Interviewer: The starting design is a 70-residue minibinder against a lysozyme inhibitor LprI N-terminal domain-containing protein.

Target: MILPRPLSALLLLAATLPLGAAHAAEECVARFDASMVRYQEAVKVQKGRETANWQELNAPLCQGRLDLLDMEFELVDDYEQCARDGGKFPEKTVSAMQSRPDNLAARKTAWIDTCGPYMKQ

Starting binder: MEDDFSDAVLEQLARTFAKSAKRDARERFPKEGKKSQEEYLEEEIEKTLEIFKDDPDYERFKKALRRLAK

Computed backbone of the complex, before any changes:
């Protein structure tokens, strides 16, 4: 026979809090890993554009550079949120993610200076 | 003819810079401790706006940046 609702609700809450936190942390690490794969594929595609257009800039090339910057900011943000939520990452990932923000703002500024003219109308 | 970013490009730039400003404020708050995180965020937003101070897109960018940095 199932116990009265107050006792069952208390036991369920106590049992689910640790499991829910562990699942959330594992899920966000998996989401980060999937985002990293997508980013790496986008880097390959952009490298192809860069190679094909090595002598001159154009709007599609510059859009691709901006898209990569956005994805990298998203990776850093996702990493930091996941780490705050208890996600565990290899030390190599931690080091890489903690060092990336120092140059991302500068790279956006460089994008504006280099690519801005090709993206304005 | 005035050279402006499209709405889509401007939104993309503002979104990225808002994330950068919020992250920088979050990092400064525990290290410096003299102001609230919201006050550090306002400082980082102002630093970001300096990049665009003479750009024709300044007012459009400022509006998007402040909306997205909330």
């Amino acid at each position: 026979m199932i116990l009265p609702r107050p006792l069952s609700a208390l036991l369920l809450l106590a049992a689910t809090l640790p499991l829910g936190a562990a699942h959330a942390a594992e899920e966000c690490v998996a989401r980060f890993d999937a985002s990293m794969v997508r980013y790496q594929e986008a880097v390959k595609v952009q490298k192809g554009r860069e190679t094909a257009n090595w002598q001159e800039l154009n709007a599609p090339l510059c859009q691709g550079r901006l898209d990569l910057l956005d994805m990298e900011f998203e990776l850093v943000d996702d990493y930091e949120q996941c780490a705050r939520d208890g996600g565990k990452f290899p030390e190599k990932t931690v080091s890489a993610m903690q060092s990336r923000p120092d140059n991302l703002a500068a790279r956006k500024t460089a994008w504006i200076d280099t690519c801005g003219p090709y993206m304005k109308q | 003819m005035e050279d402006d970013f499209s709405d889509a490009v401007l939104e993309q730039l503002a979104r990225t810079f808002a994330k950068s400003a919020k992250r920088d404020a979050r990092e400064r708050f525990p290290k410096e401790g003299k102001k609230s995180q919201e006050e550090y965020l306002e400082e980082e937003i102002e630093k970001t706006l300096e990049i665009f101070k003479d750009d024709p897109d300044y007012e459009r960018f400022k509006k998007a940046l402040r909306r997205l940095a909330k």

How does it sit?

Designer: Every structure and outcome here is computed, not measured. The binder's first helix lies along the target, with Leu13 and Phe17 against a patch that includes target Leu66, Trp111 and Ile112. Further along, the binder's Lys19, Arg23 and Arg26 face acidic residues. Its Phe5 and Asp55, both in loops, meet the target's C-terminal end. This design is the baseline until a variant improves on it.

Interviewer: Gain, loss or no change from lysine in place of the binder's Arg23?

Designer: No real change is predicted, so arginine stays. Lysine keeps the salt bridge to target Glu80 and leans on Val76 and Leu104, suggesting that either positive side chain serves.

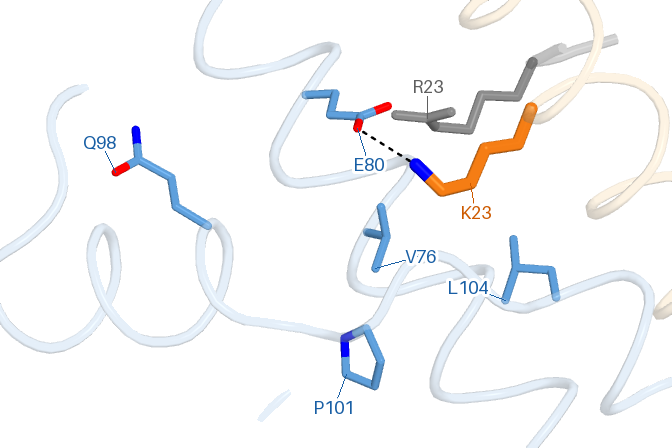
Lysine in place of Arg23, with the old side chain gray, the new one orange, and target residues including Val76, Glu80 and Leu104 blue. Throughout, dashed lines are the polar contacts of just the one model drawn; only those that persist from model to model count as bonds in the text.

Interviewer: Is tyrosine in place of Val9 expected to keep, gain or lose binding?

Designer: It is likely to lose a great deal. Valine only grazes target Gln63, Leu66, Trp111 and Met119. The variant has no reliable placement, so crowding by the larger ring is only a guess.

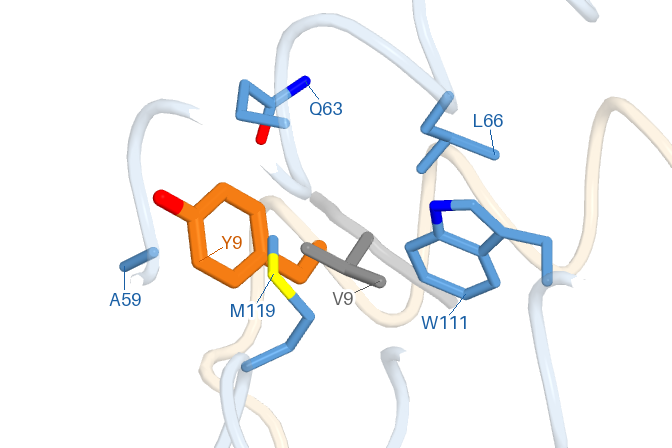
Tyrosine in place of Val9, with target Gln63, Leu66, Trp111 and Met119.

Interviewer: Does alanine in place of Asp55 leave affinity intact?

Designer: No, predicted affinity drops sharply. Alanine cannot keep the salt bridge to target Lys120, and the binder's Asp57 loses its bridge there too. Binder Phe5 also leaves target Trp111, so Asp55 may steady this whole end of the interface.

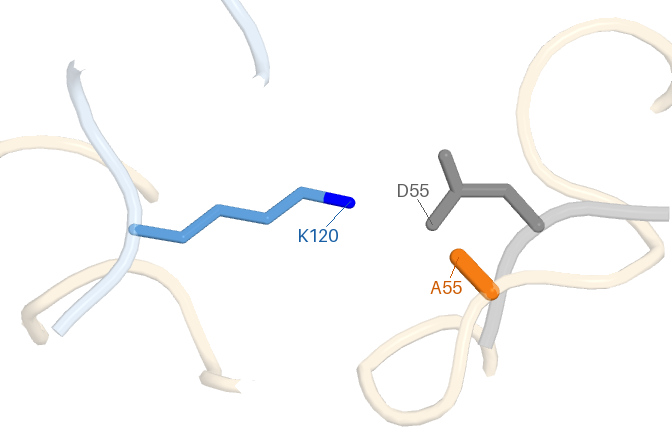
Alanine in place of Asp55, with target Lys120.

Interviewer: For asparagine in place of Lys19, which way does binding move?

Designer: Neither way appreciably, in the prediction. A salt bridge to target Glu74 gives way to contact with Phe73. That bridge seems either dispensable or offset by the new packing.

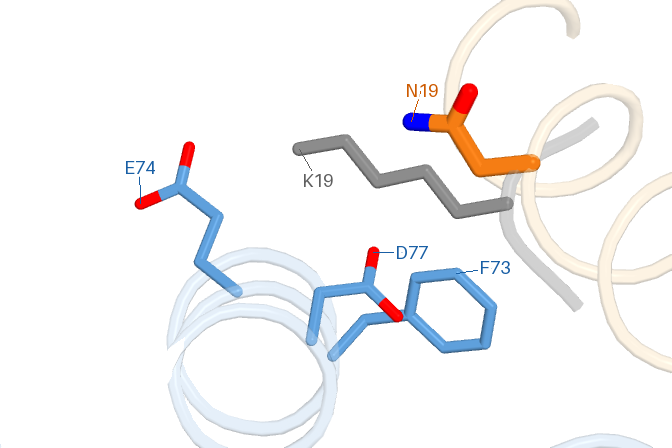
Asparagine in place of Lys19, with target Phe73, Glu74 and Asp77.

Interviewer: How would glutamine in place of Arg26, with tyrosine in place of Phe52, change engagement?

Designer: It weakens modelled engagement. Position 26 loses its salt bridge to target Glu80, and binder Lys19 lets go of target Glu74. Tyrosine rests on target Ile112 as phenylalanine does. The lost charge is the likelier cause, though the edits aren't separated.

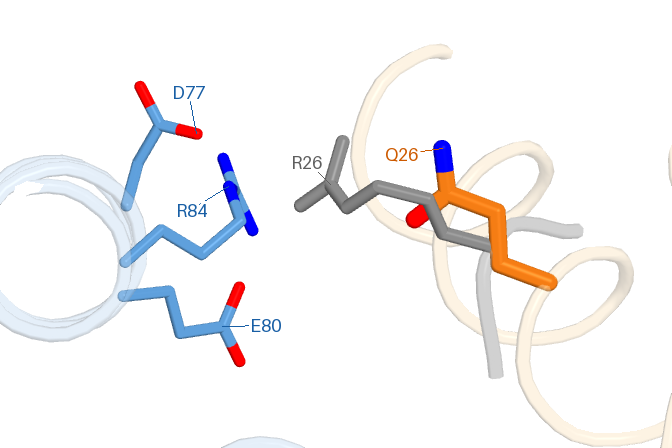
Glutamine in place of Arg26, with target Asp77, Glu80 and Arg84.

Interviewer: Does tryptophan in place of Gln12 hurt binding?

Designer: Yes, predicted binding suffers badly, and no dependable pose emerges. Glutamine hydrogen-bonds to target Gln63 and Asp67, which a bulky indole probably cannot reproduce.

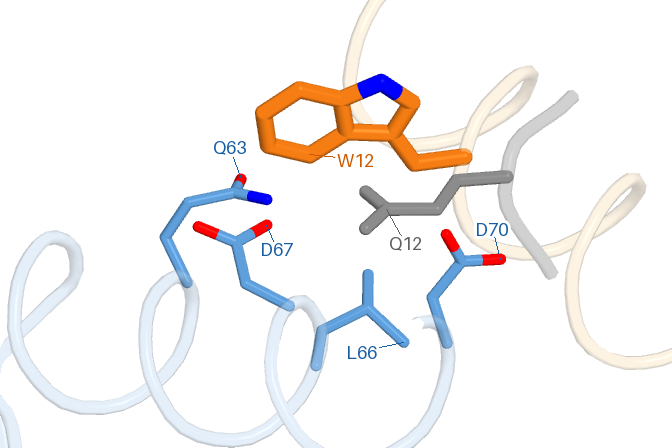
Tryptophan in place of Gln12, with target Gln63, Leu66, Asp67 and Asp70.

Interviewer: Gain, loss or no change from glutamate in place of Thr16?

Designer: A large predicted loss. Threonine hydrogen-bonds to target Asp70 and touches Phe73 and Lys108. The variant's placement is uncertain, but a negative charge beside Asp70 would plausibly be repelled.

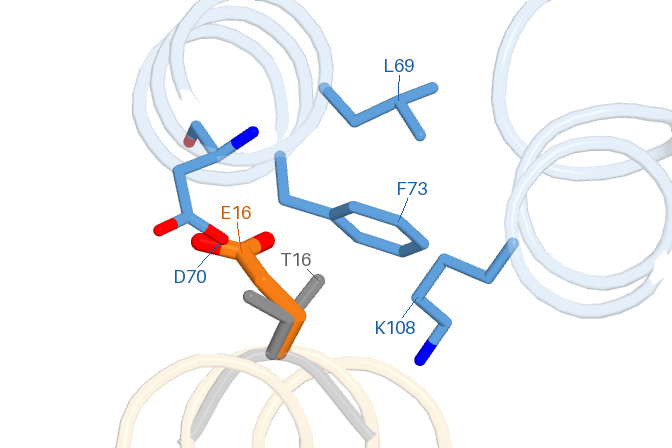
Glutamate in place of Thr16, laid onto the baseline's pose, with target Leu69, Asp70, Phe73 and Lys108.

Interviewer: Should tyrosine in place of Phe5 keep, gain or lose binding?

Designer: It is expected to gain, and it becomes the baseline. Both rings nestle against target Trp111, Gly116, Met119 and Lys120. The hydroxyl shows no new hydrogen bond, so the contacts don't explain the gain.

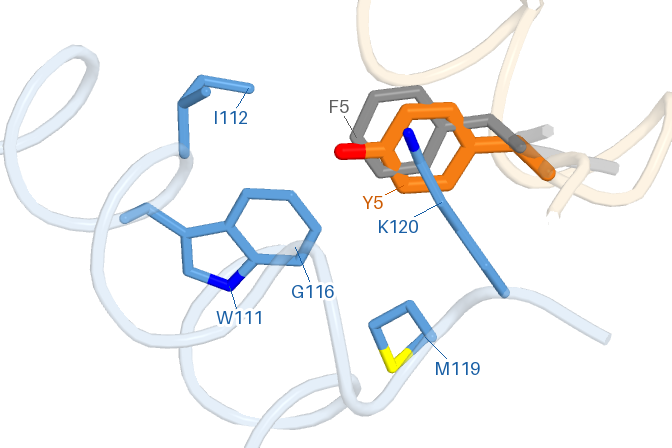
Tyrosine in place of Phe5, with target Trp111, Gly116, Met119 and Lys120.

Interviewer: Do phenylalanine in place of Leu13 and tyrosine in place of Arg23 leave affinity intact?

Designer: No, computed affinity falls steeply. Position 13 keeps target Trp111 and Ile112 but loses Leu66, while position 23 gives up its salt bridge to target Glu80. Binder Tyr5 also slips off Trp111. Poorer fit, lost charge or both could be responsible.

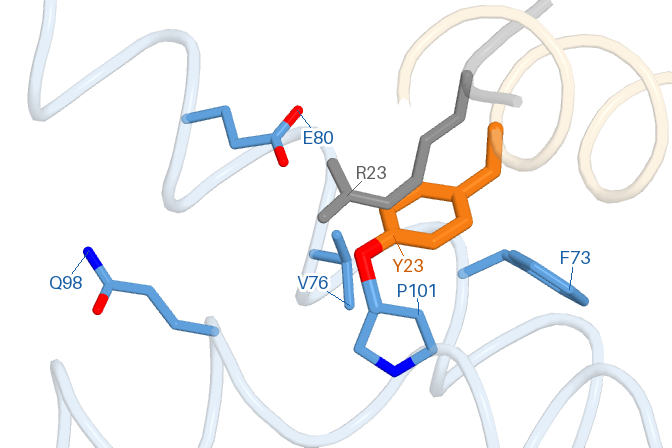
Tyrosine in place of Arg23, with target Val76, Glu80 and Pro101.

Interviewer: For serine in place of Glu2, what is the direction of any change?

Designer: Predicted binding stays about level, so the edit is left behind. Either side chain only brushes target Gln121, and a new backbone hydrogen bond from binder Asp3 to that residue brings no evident benefit.

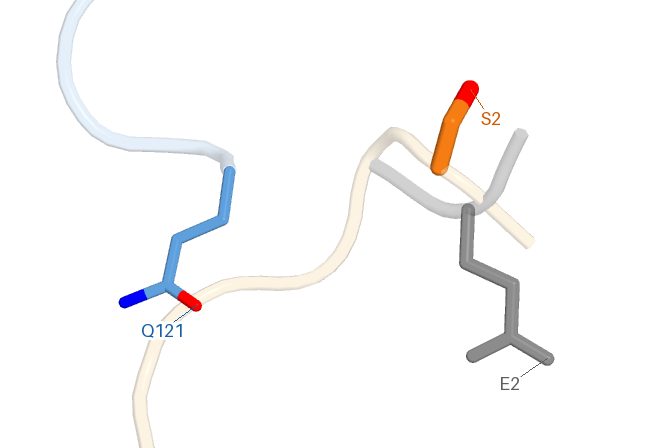
Serine in place of Glu2, with target Gln121.

Interviewer: How would histidine in place of Asp4, with arginine in place of Lys19, change engagement?

Designer: It greatly strengthens predicted engagement, and both edits join the baseline. Position 4 keeps its backbone hydrogen bond to target Gln121. Where lysine pairs with target Glu74, arginine lies across Phe73, Glu74 and Asp77, forming a salt bridge to Asp77. Binder Arg26 now reaches that aspartate too. Arginine's broad, flat charged group may suit this mixed aromatic and acidic surface, but neither edit can take the credit alone.

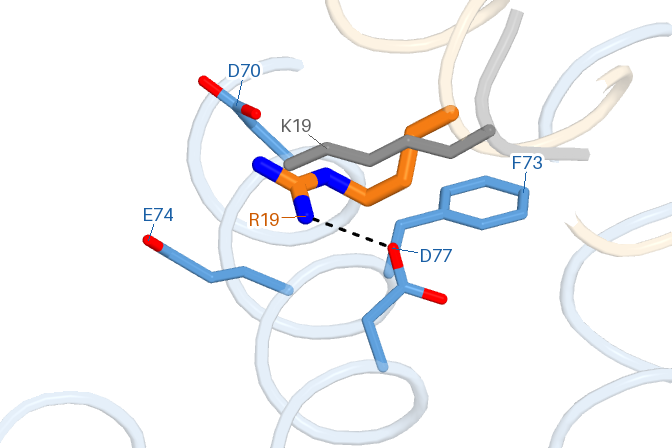
Arginine in place of Lys19, with target Phe73, Glu74 and Asp77.

Interviewer: Do tryptophan in place of Tyr5 and tyrosine in place of Asp55 hurt binding?

Designer: Yes, heavily, by the prediction. Tryptophan adds contact with target Ile112 and a hydrogen bond to the backbone of Gly116, but position 55 loses its salt bridge to target Lys120. The earlier alanine variant points to that loss, without clearing tryptophan.

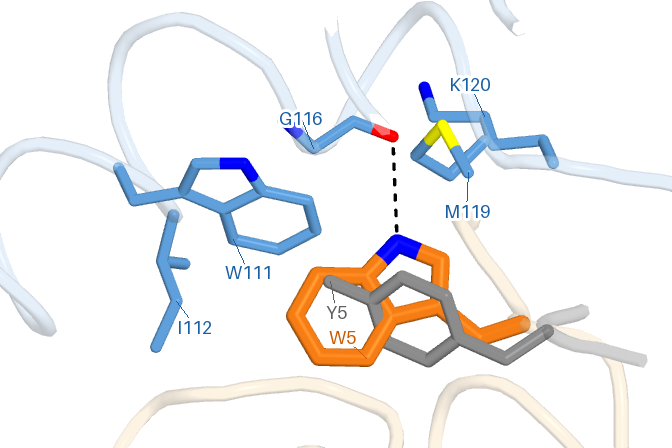
Tryptophan in place of Tyr5, with target Trp111, Ile112, Gly116, Met119 and Lys120.

Interviewer: Gain, loss or no change from lysine in place of Arg26?

Designer: A predicted loss. Arginine bridges to target Asp77 and Glu80. Lysine holds neither, yet remains near the target's positive Arg84. Charge alone seems insufficient here, perhaps because spanning both acids takes arginine's reach.

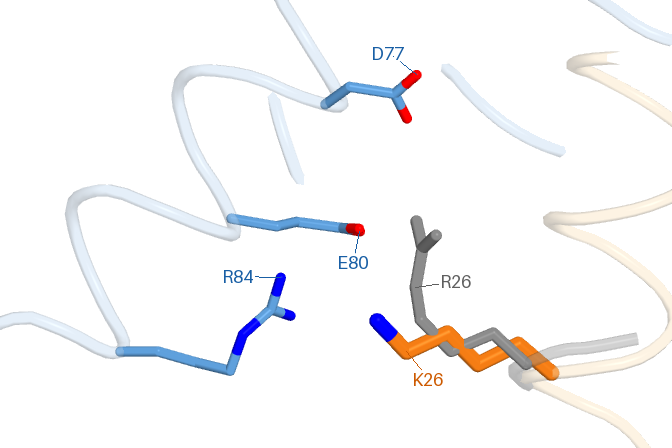
Lysine in place of Arg26, with target Asp77, Glu80 and Arg84.

Interviewer: Is leucine in place of Arg19 expected to keep, gain or lose binding?

Designer: It is likely to lose binding. Leucine makes no lasting contact, giving up both the salt bridge to target Asp77 and the packing on Phe73 and Glu74. A purely nonpolar side chain apparently cannot stand in for arginine.

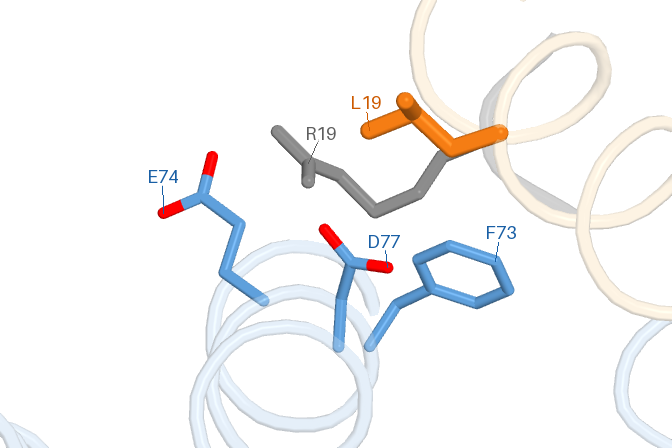
Leucine in place of Arg19, with target Phe73, Glu74 and Asp77.

Interviewer: Do asparagine in place of Arg19 and isoleucine in place of Ser20 leave affinity intact?

Designer: No, modelled affinity drops. Both still touch target Phe73, but position 19 loses its bridge to target Asp77, and position 20 its hydrogen bond to target Lys108. Either could matter. Asparagine roughly matches lysine at 19, but arginine has more contacts to lose.

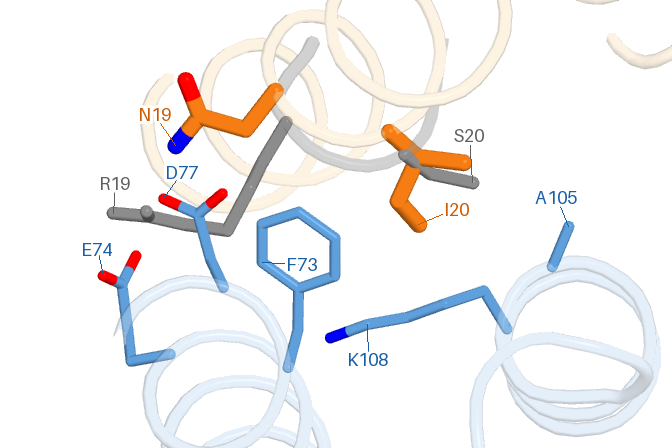
Asparagine in place of Arg19 and isoleucine in place of Ser20, with target Phe73, Glu74, Asp77 and Lys108.

Interviewer: For isoleucine in place of Thr16, which way does binding move?

Designer: Upward: predicted binding improves, and the edit joins the baseline. By this stage threonine touches only target Phe73, whereas isoleucine reaches Leu66, Leu69, Asp70, Phe73 and Lys108. Taken with the glutamate result, this suggests a site that prefers nonpolar bulk despite the nearby acid.

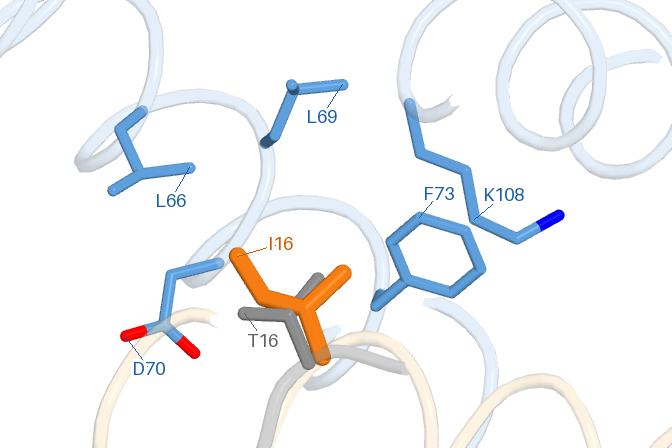
Isoleucine in place of Thr16, with target Leu66, Leu69, Asp70, Phe73 and Lys108.

Interviewer: How would phenylalanine in place of Gln12, with valine in place of Ser20, change engagement?

Designer: It greatly weakens computed engagement. Both side chains still lie against the target, but the hydrogen bonds vanish: from position 12 to target Gln63, Asp67 and Asp70, and from position 20 to target Lys108. Packing seems a poor substitute, though the blame can't be divided.

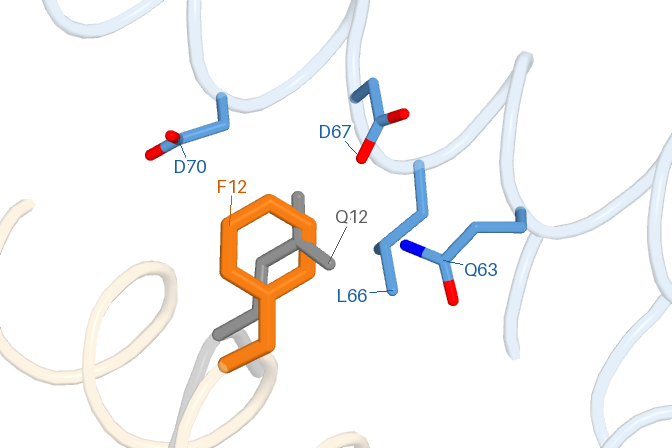
Phenylalanine in place of Gln12, with target Gln63, Leu66, Asp67 and Asp70.

Interviewer: Which design is best overall?

Designer: The one carrying His4, Tyr5, Ile16 and Arg19. It is predicted to bind far better than the start, and its interface is modelled with confidence.

Final binder: MEDHYSDAVLEQLARIFARSAKRDARERFPKEGKKSQEEYLEEEIEKTLEIFKDDPDYERFKKALRRLAK

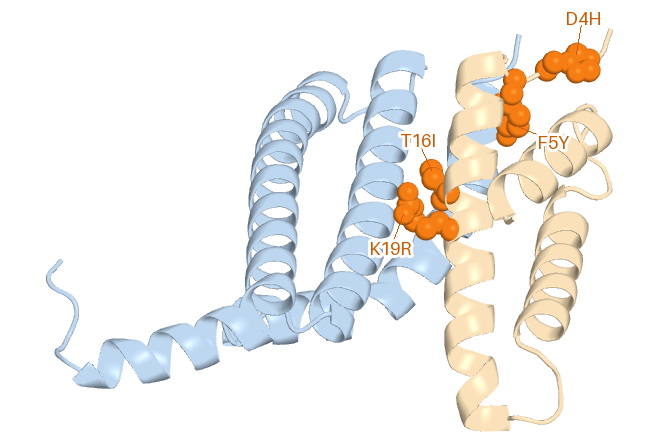
The whole final complex, with the target pale blue, the binder pale orange, and side chains that differ from the start as orange spheres.

Interviewer: What does this target want from a binder?

Designer: The predictions favor a nonpolar core, with binder Leu13, Ile16 and Phe17 covering target Leu66, Phe73, Trp111 and Ile112, and tyrosine at position 5. Around it, they favor hydrogen bonds from binder Gln12 and, less certainly, Ser20, with Asp55 paired to target Lys120. Facing target Asp77 and Glu80, they favor arginine at 19 and 26, and either arginine or lysine at 23.

They argue against aromatic bulk at 9 or 12, a negative charge at 16, and trading away the polar contacts of 12, 19, 26 or 55.